# Substitutions in a nanobody directed at a phage tail assembly protein

Target, a phage tail assembly protein (possibly a single domain): MENKKQNTAAEESGNIFAVAEKQDEATANDGVFTLHLTRPLEHEGKSYSDLTFDFDSLSGSDSLAIERELQMLGHTVIVANFDSEYLIRVCVKACTEPLGIDALGKLSIRDFNRLRNTVRGFLSRKE

Starting nanobody, numbered sequentially rather than by an antibody scheme: DVQLQASGGGSVQAGGSLRLSCVASQNILIFLFMGWYRQVPGSQRERVALIKGDGTVYAGSVEGRFTISRDNAKNSIYLQMNNLKPEDSAVYYCRAYRGRSYWGQGTQVTVSS

The predicted pose of the binder on its target:
């Protein structure tokens, strides 16, 4: 018990929360974010336990396309970084899986808020 | 408005091949992703293959037998279906996504044993 070879497992267990938080922050800083879901997303016969978003793959053209889409839906974007309809559509474009708004809308509210906060942080960075 | 026209279905014996086509009324470069779904009466529509950027995703039941492709000049996507099985019999629908999903009317595929 005291000198078991499970020290490695205990070390990893003991840092699970700290490691997860560091991964989220570091991934967001690289423009790539992996969201480890608190519950699986079930969509079109597939179950996702995590989702990856490549925000650096997007350009200003993507931002303008999102605003055009929202305008056609009767939604005016005033402050993009605080507009949830805009932010979630950034995530749809950045998602490495072919998942639309209907799929991301199935996320738990906790996971949805984690995603929204991350993309807002990415868009607000000055680096 | 976006319109999608699927075609190329038909009847074929098991082991045979078919090629489905889906032609969009607009430049397909405006869509975030496109793909193929299928539905047997009384069941939910099932994802078969999707293309997004340079990546593709296939259902496990069709991987290695079906190939999705895109021809931007013809505003079309295709589904090459090889080594068809009776369980592949369904109505096949094309899908295009841009802010919402747009669906074609479907084309029937029937595979006899």
């Amino acid at each position: 018990m005291e000198n078991k070879k499970q020290n490695t497992a205990a070390e990893e267990s003991g840092n699970i929360f700290a490691v997860a938080e560091k991964q989220d922050e570091a991934t967001a800083n690289d423009g790539v974010f992996t969201l480890h879901l608190t519950r699986p997303l079930e969509h079109e016969g597939k179950s996702y336990s995590d989702l990856t978003f490549d925000f650096d793959s997007l350009s200003g053209s993507d931002s303008l396309a999102i605003e055009r889409e929202l305008q056609m839906l009767g939604h005016t974007v005033i402050v993009a970084n605080f507009d949830s309809e805009y932010l979630i559509r950034v995530c749809v474009k950045a998602c490495t899986e072919p998942l639309g708004i209907d799929a991301l809308g199935k996320l738990s509210i906790r996971d949805f808020n984690r995603l929204r906060n991350t993309v807002r942080g990415f868009l607000s960075r000055k680096e | 408005d976006v319109q999608l026209q699927a075609s190329g279905g038909g009847s074929v014996q098991a082991g045979g091949s078919l090629r489905l086509s889906c032609v969009a009324s607009q430049n397909i470069l405006i869509f975030l992703f496109m793909g193929w779904y299928r539905q047997v009466p009384g069941s939910q529509r099932e994802r078969v293959a999707l293309i997004k950027g340079d990546g593709t995703v296939y259902a496990g039941s069709v991987e290695g037998r079906f190939t999705i492709s895109r021809d931007n000049a013809k505003n079309s996507i295709y589904l090459q279906m090889n080594n068809l099985k009776p369980e592949d019999s369904a109505v096949y629908y094309c899908r295009a996504y841009r802010g919402r999903s747009y669906w074609g009317q479907g084309t029937q595929v029937t595979v006899s044993s």

All structures and binding effects described here are model predictions, not experimental findings.

## Round 1: K52E

K52E reversed a charge in the binder's CDR2. The starting design had no reliable pose, so the lysine had no assignable contacts. Predicted affinity decreased, and the variant also lacked a dependable placement.

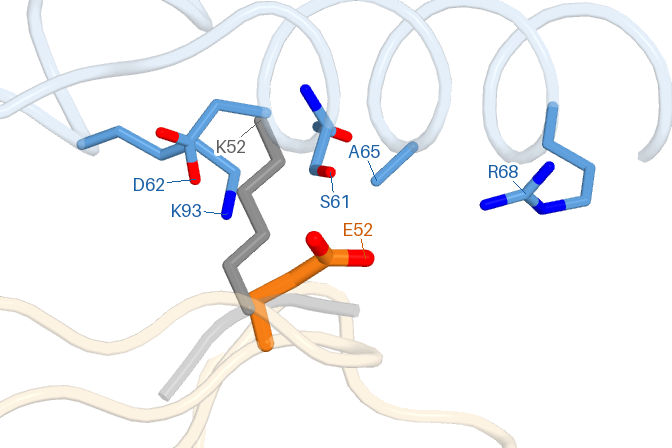
K52E near target S61, D62, A65, R68 and K93, with the old side chain gray, the new one orange and target residues blue. The close-ups each come from a single predicted structure, whose polar contacts are dashed; the description keeps to bonds found in a majority of the models.

## Round 2: F33Y

F33Y added a hydroxyl to a CDR1 ring with no established partners. The calculation disfavored it, and the pose remained too uncertain to show why.

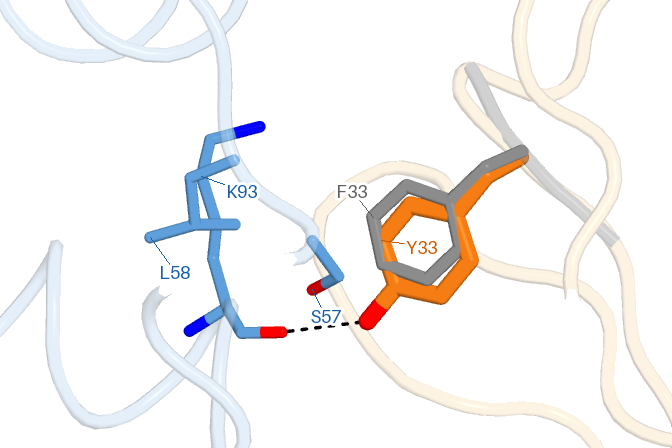
F33Y with target S57, L58 and K93.

## Round 3: R95Q

R95Q neutralized a CDR3 arginine whose contacts were likewise unknown. The modelled interaction got weaker, and no clear interface emerged.

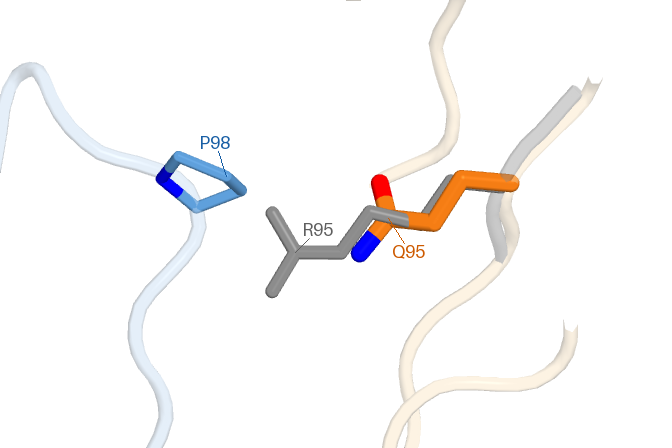
R95Q with target P98.

## Round 4: K52S

K52S exchanged the unplaced CDR2 lysine for a short polar residue. The predicted effect was negative, again without a trustworthy pose.

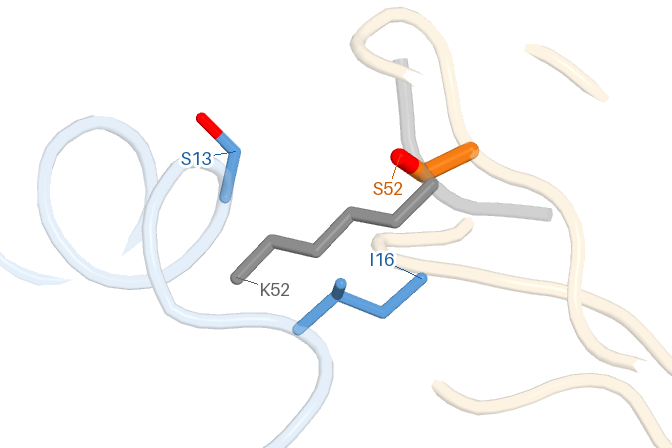
K52S with target S13 and I16.

## Round 5: K52Y

K52Y put an aromatic ring in place of the same lysine. This was predicted to weaken binding. Acidic, small and aromatic replacements had all fared worse than lysine, though no contacts explained the preference.

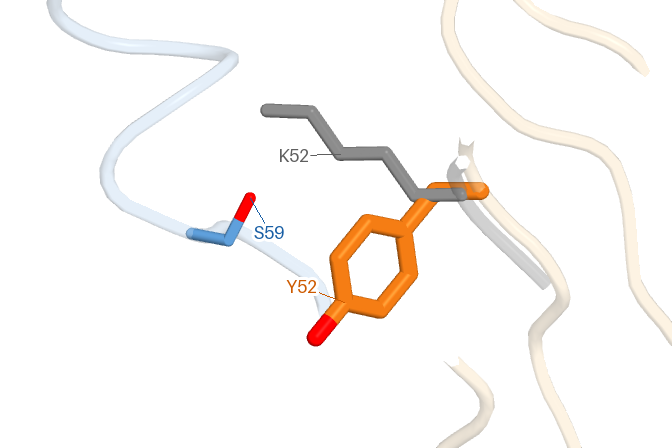
K52Y with target S59.

## Round 6: Y97K

Y97K replaced a CDR3 tyrosine, which had no defined partners, with a flexible cation. Predicted affinity fell and the placement stayed unresolved, leaving the starting design as the current lead.

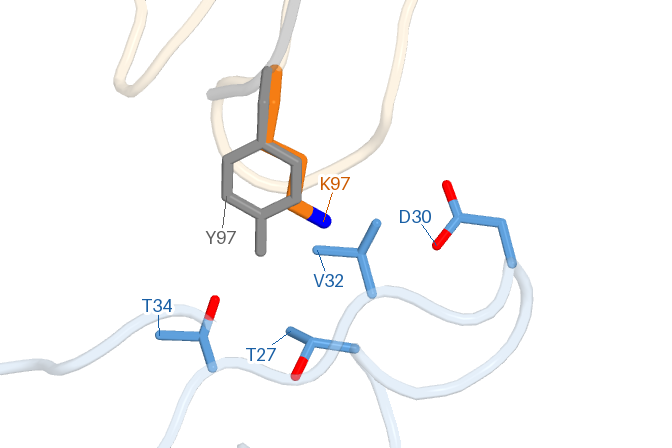
Y97K with target T27, D30, V32 and T34.

## Round 7: L32I + F33W

L32I + F33W altered adjacent CDR1 residues, neither with known contacts. The pair was predicted to strengthen binding and became the current lead.

A credible pose appeared, with binder I32 against the target's helical K93 and binder W33 on the target loop P98, L99 and G100. Nonpolar packing plausibly helped seat the nanobody, but neither substitution could be credited individually.

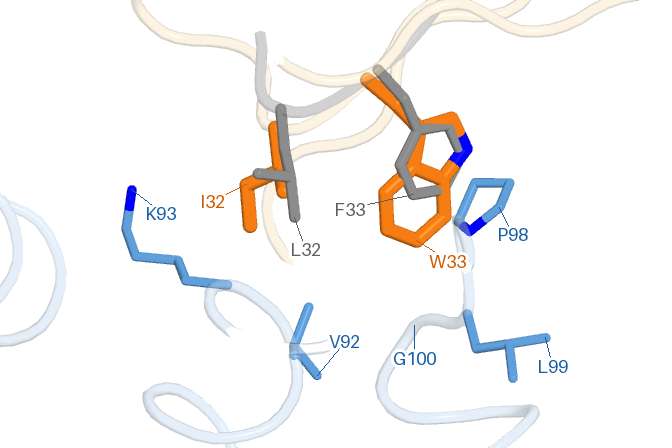
L32I + F33W with target V92, K93, P98, L99 and G100.

## Round 8: R95Y

R95Y removed a CDR3 arginine that now formed a salt bridge with target E44. The modelled interaction became much weaker. The pose was no longer reliable, perhaps because a rigid, neutral ring fitted poorly beside the carboxylate.

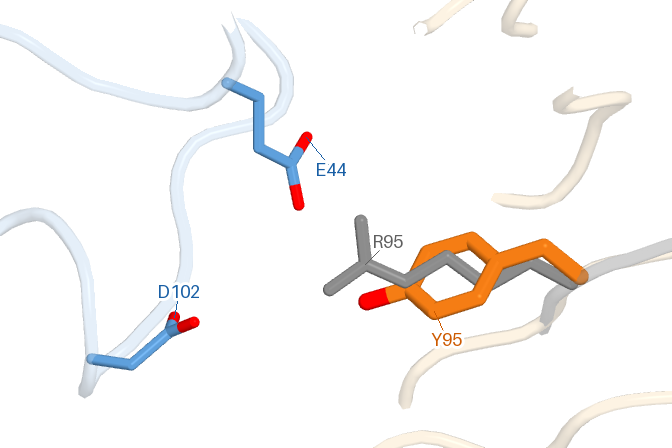
R95Y with target E44 and D102.

## Round 9: K52R

K52R kept the charge of a lysine that hydrogen-bonded to the backbone of target V92, C95 and E97 and rested against P98. The calculation strongly disfavored it, and the binder lost its defined placement. Lysine's compact ammonium group can donate hydrogen bonds to several converging carbonyls, an arrangement that arginine's broad, flat tip probably could not match.

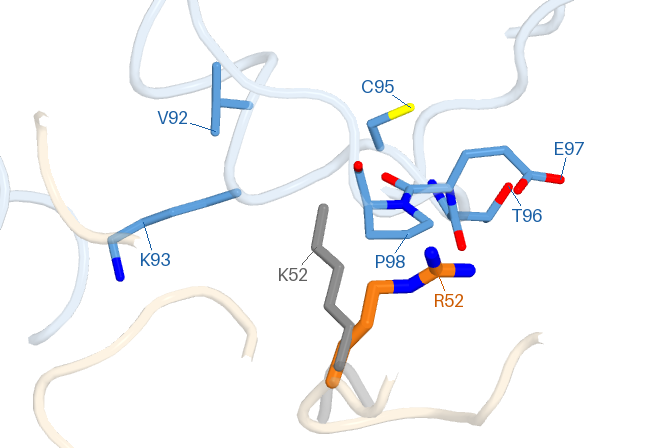
K52R with target V92, K93 and C95 through P98.

## Round 10: L50A

L50A shortened a CDR2 residue lying against target P98. Predicted affinity increased, and the substitution was carried forward.

Alanine still touched P98. Binder R47 gained a salt bridge with target E97 and contact with P98, while binder K52 traded its P98 contact for a hydrogen bond to the target K93 backbone. Binder Y37 lost its packing on target E44. The smaller side chain may have let the target loop settle closer to the framework.

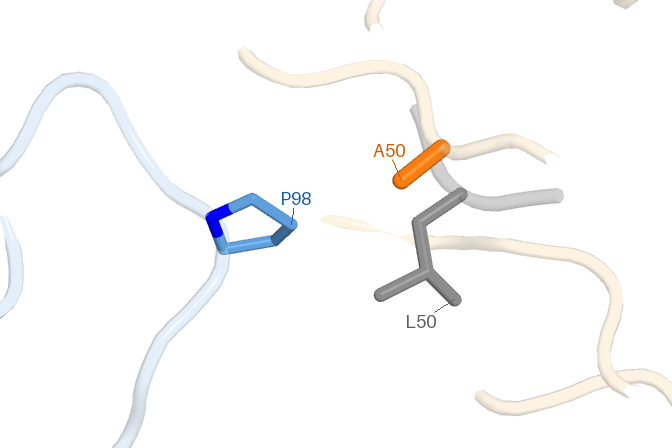
L50A with target P98.

## Round 11: W33F

W33F restored the original residue in place of a tryptophan that, in the current lead, covered target P98 and L99. The predicted effect was strongly positive, and this design took over as the current lead.

Phenylalanine reached target G100 as well. Binder Y37 regained target E44, binder R47 formed a backbone-to-backbone hydrogen bond with E44, and binder R95 added a salt bridge to target D102, although binder K52 lost its bond to K93. The smaller ring probably fitted the loop better. In hindsight, L32I may have been the useful part of round 7.

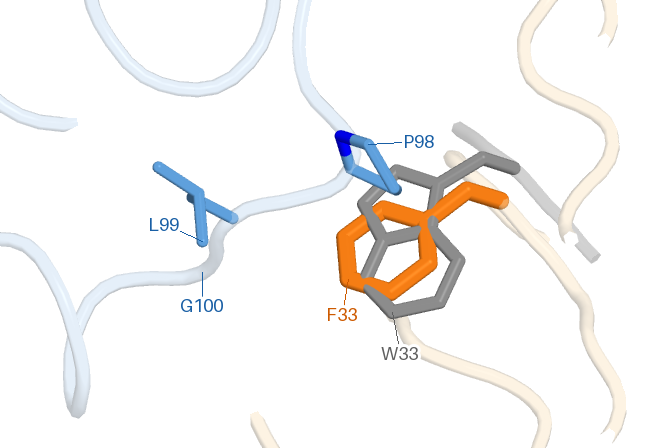
W33F with target P98, L99 and G100.

## Round 12: K52I

K52I removed the amine that bonded to the backbone of target V92, C95 and E97. Predicted affinity dropped sharply, and the pose became uncertain. An isoleucine side chain cannot donate hydrogen bonds, so those carbonyls presumably lost their partner.

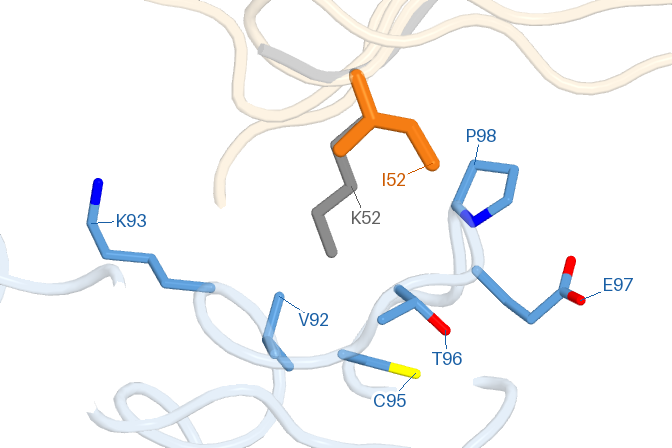
K52I with target V92, K93 and C95 through P98.

## Round 13: R95Q

R95Q was tried again, now that the binder's arginine bridged target E44 and D102. Predicted binding was essentially unchanged, and the current lead was retained.

Glutamine made no persistent contact. Binder Y37 gained a hydrogen bond to target E44, and binder R47 gained one to the target P98 backbone. R47 also lost its links to target E44 and E97, along with its proximity to the like-charged target K46. These shifts may have offset the missing salt bridges, which appeared dispensable in this background.

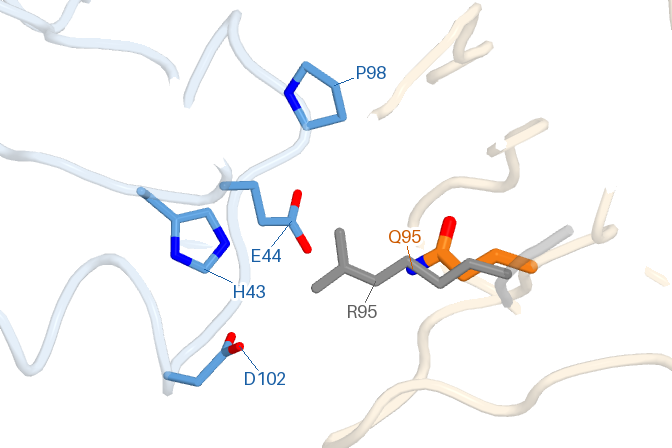
R95Q with target H43, E44, P98 and D102.

## Round 14: F33P

F33P replaced the CDR1 ring lying across target P98, L99 and G100. It was predicted to weaken binding greatly, and no dependable pose survived. Proline probably removed much of the packing surface and may also have distorted CDR1.

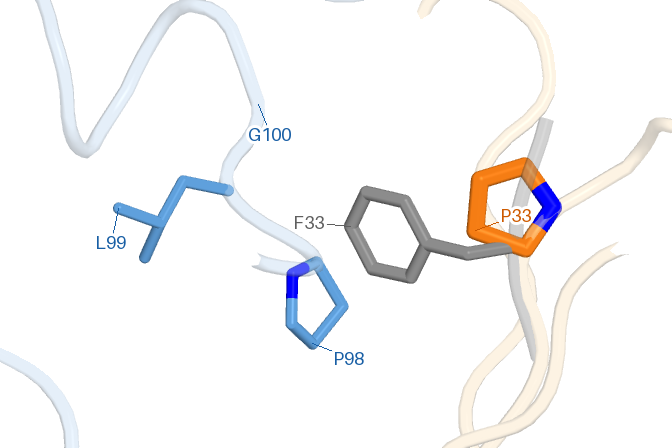
F33P with target P98, L99 and G100.

## Round 15: R95H + G99K

R95H + G99K changed two CDR3 residues: the arginine paired with target E44 and D102, and a glycine that only grazed target E69 and I101. The predicted effect was strongly negative.

Histidine found no stable partner, while the new lysine lay against target E69. Binder Y37 gained a hydrogen bond to target E44, and binder R47 lost its backbone bond there. Because glutamine had been tolerated at position 95, lost salt bridges alone seemed an insufficient explanation. Either the ring or the added lysine could have been responsible.

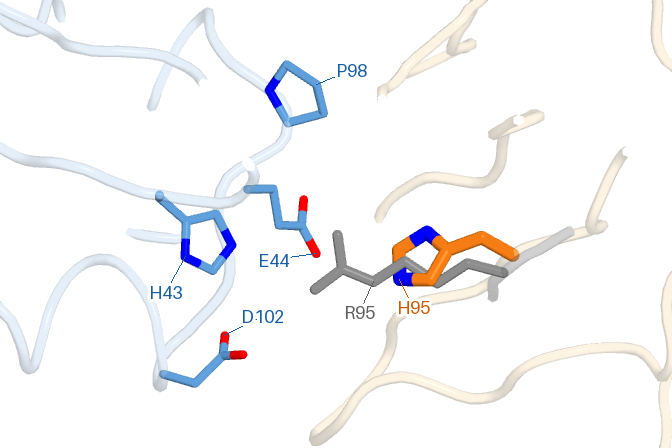
R95H, from R95H + G99K, with target H43, E44, P98 and D102.

## Round 16: Y97L

Y97L replaced a CDR3 tyrosine that rested on target G100 and hydrogen-bonded to the backbone of target I101. The modelled interaction got far weaker, and the placement became unreliable. Leucine offers neither a flat ring to lie over glycine nor a polar group, and both may have mattered.

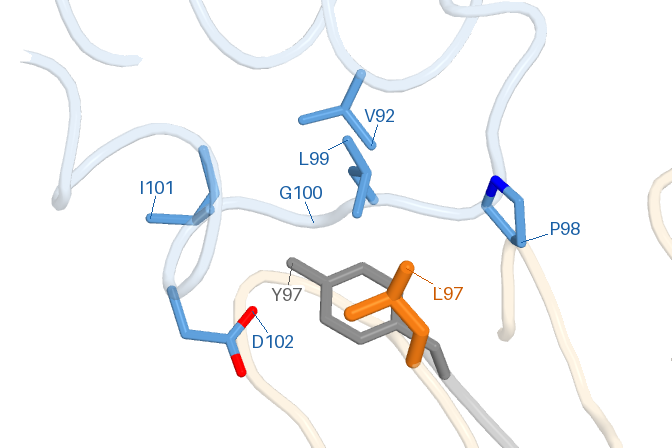
Y97L with target V92 and P98 through D102.

## Round 17: V57H + G99I

V57H + G99I enlarged a CDR2 valine touching target P98 and the CDR3 glycine at the fringe of target E69 and I101. Predicted affinity stayed about level, and neither substitution was kept.

Histidine maintained the P98 contact and bonded to the target T96 backbone, while isoleucine packed against target E69, M72 and L73. The added contacts did not explain the neutral result, which could have concealed opposing effects.

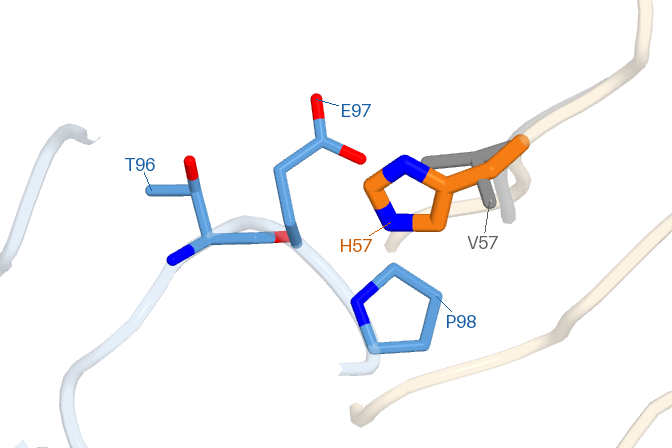
V57H, from V57H + G99I, with target T96, E97 and P98.

## Round 18: V57A

V57A trimmed the same binder valine beside target P98. The calculation disfavored the change. Alanine merely brushed target E97 and P98, suggesting that this position needed enough bulk to reach the proline.

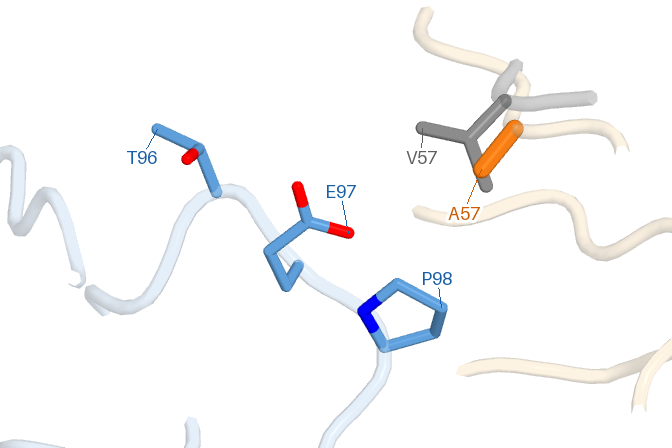
V57A with target T96, E97 and P98.

## Round 19: R95K

R95K preserved the positive charge of the CDR3 residue bridging target E44 and D102. It was predicted to strengthen binding and became the current lead.

Lysine retained only the E44 salt bridge, so the contacts alone did not account for the gain. Its slimmer tip may have fitted more easily than arginine or the rings tried earlier.

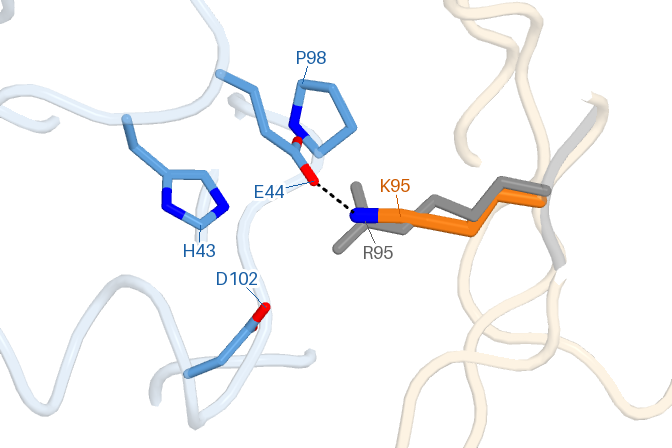
R95K with target H43, E44, P98 and D102.

## The resulting design

The best design overall carried L32I + L50A + R95K. Its interface was modelled with confidence, and its predicted binding was far stronger than that of the starting nanobody.

Its sequence was: DVQLQASGGGSVQAGGSLRLSCVASQNILIFIFMGWYRQVPGSQRERVAAIKGDGTVYAGSVEGRFTISRDNAKNSIYLQMNNLKPEDSAVYYCKAYRGRSYWGQGTQVTVSS

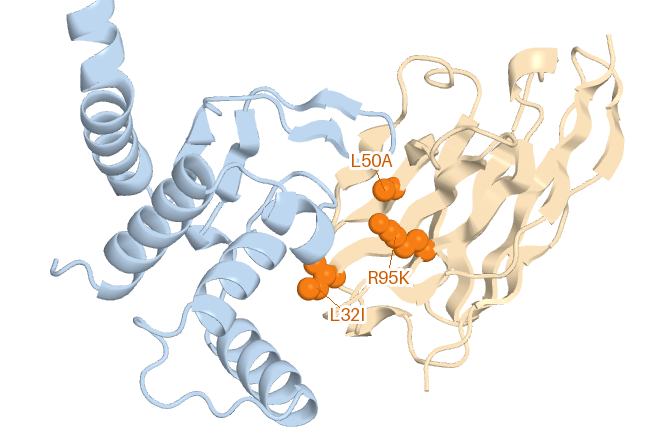
The whole complex, with the target pale blue, the binder pale orange and side chains differing from the start as orange spheres.

## What the predictions favored at this target

The modelled interface centered on the target loop around P98. The predictions favored surrounding that proline with nonpolar binder residues of suitable size: phenylalanine at 33, alanine at 50 and valine at 57. Tryptophan or proline at 33, leucine at 50 and alanine at 57 did less well. Beside them, binder I32 packed against target V92 and K93.

Two binder residues engaged the target backbone and tolerated none of the replacements tried. K52 bonded to target V92, C95 and E97, where even arginine was strongly disfavored. Y97 covered target G100 and bonded to I101, a role that leucine did not fill.

Near target E44, the calculation preferred lysine at binder position 95, accepted glutamine once the pose was established, and disfavored tyrosine, as well as histidine combined with G99K. The binder's framework also contributed, with Y37 against target E44 and R47 reaching target E44, Y48, E97 and P98, though neither was varied. Binder G99 hydrogen-bonded through its backbone to target E69, and the paired substitutions that enlarged it brought no predicted gain. Overall, the predictions favored close fit around the loop and preserved backbone hydrogen bonds over extra bulk or additional salt bridges.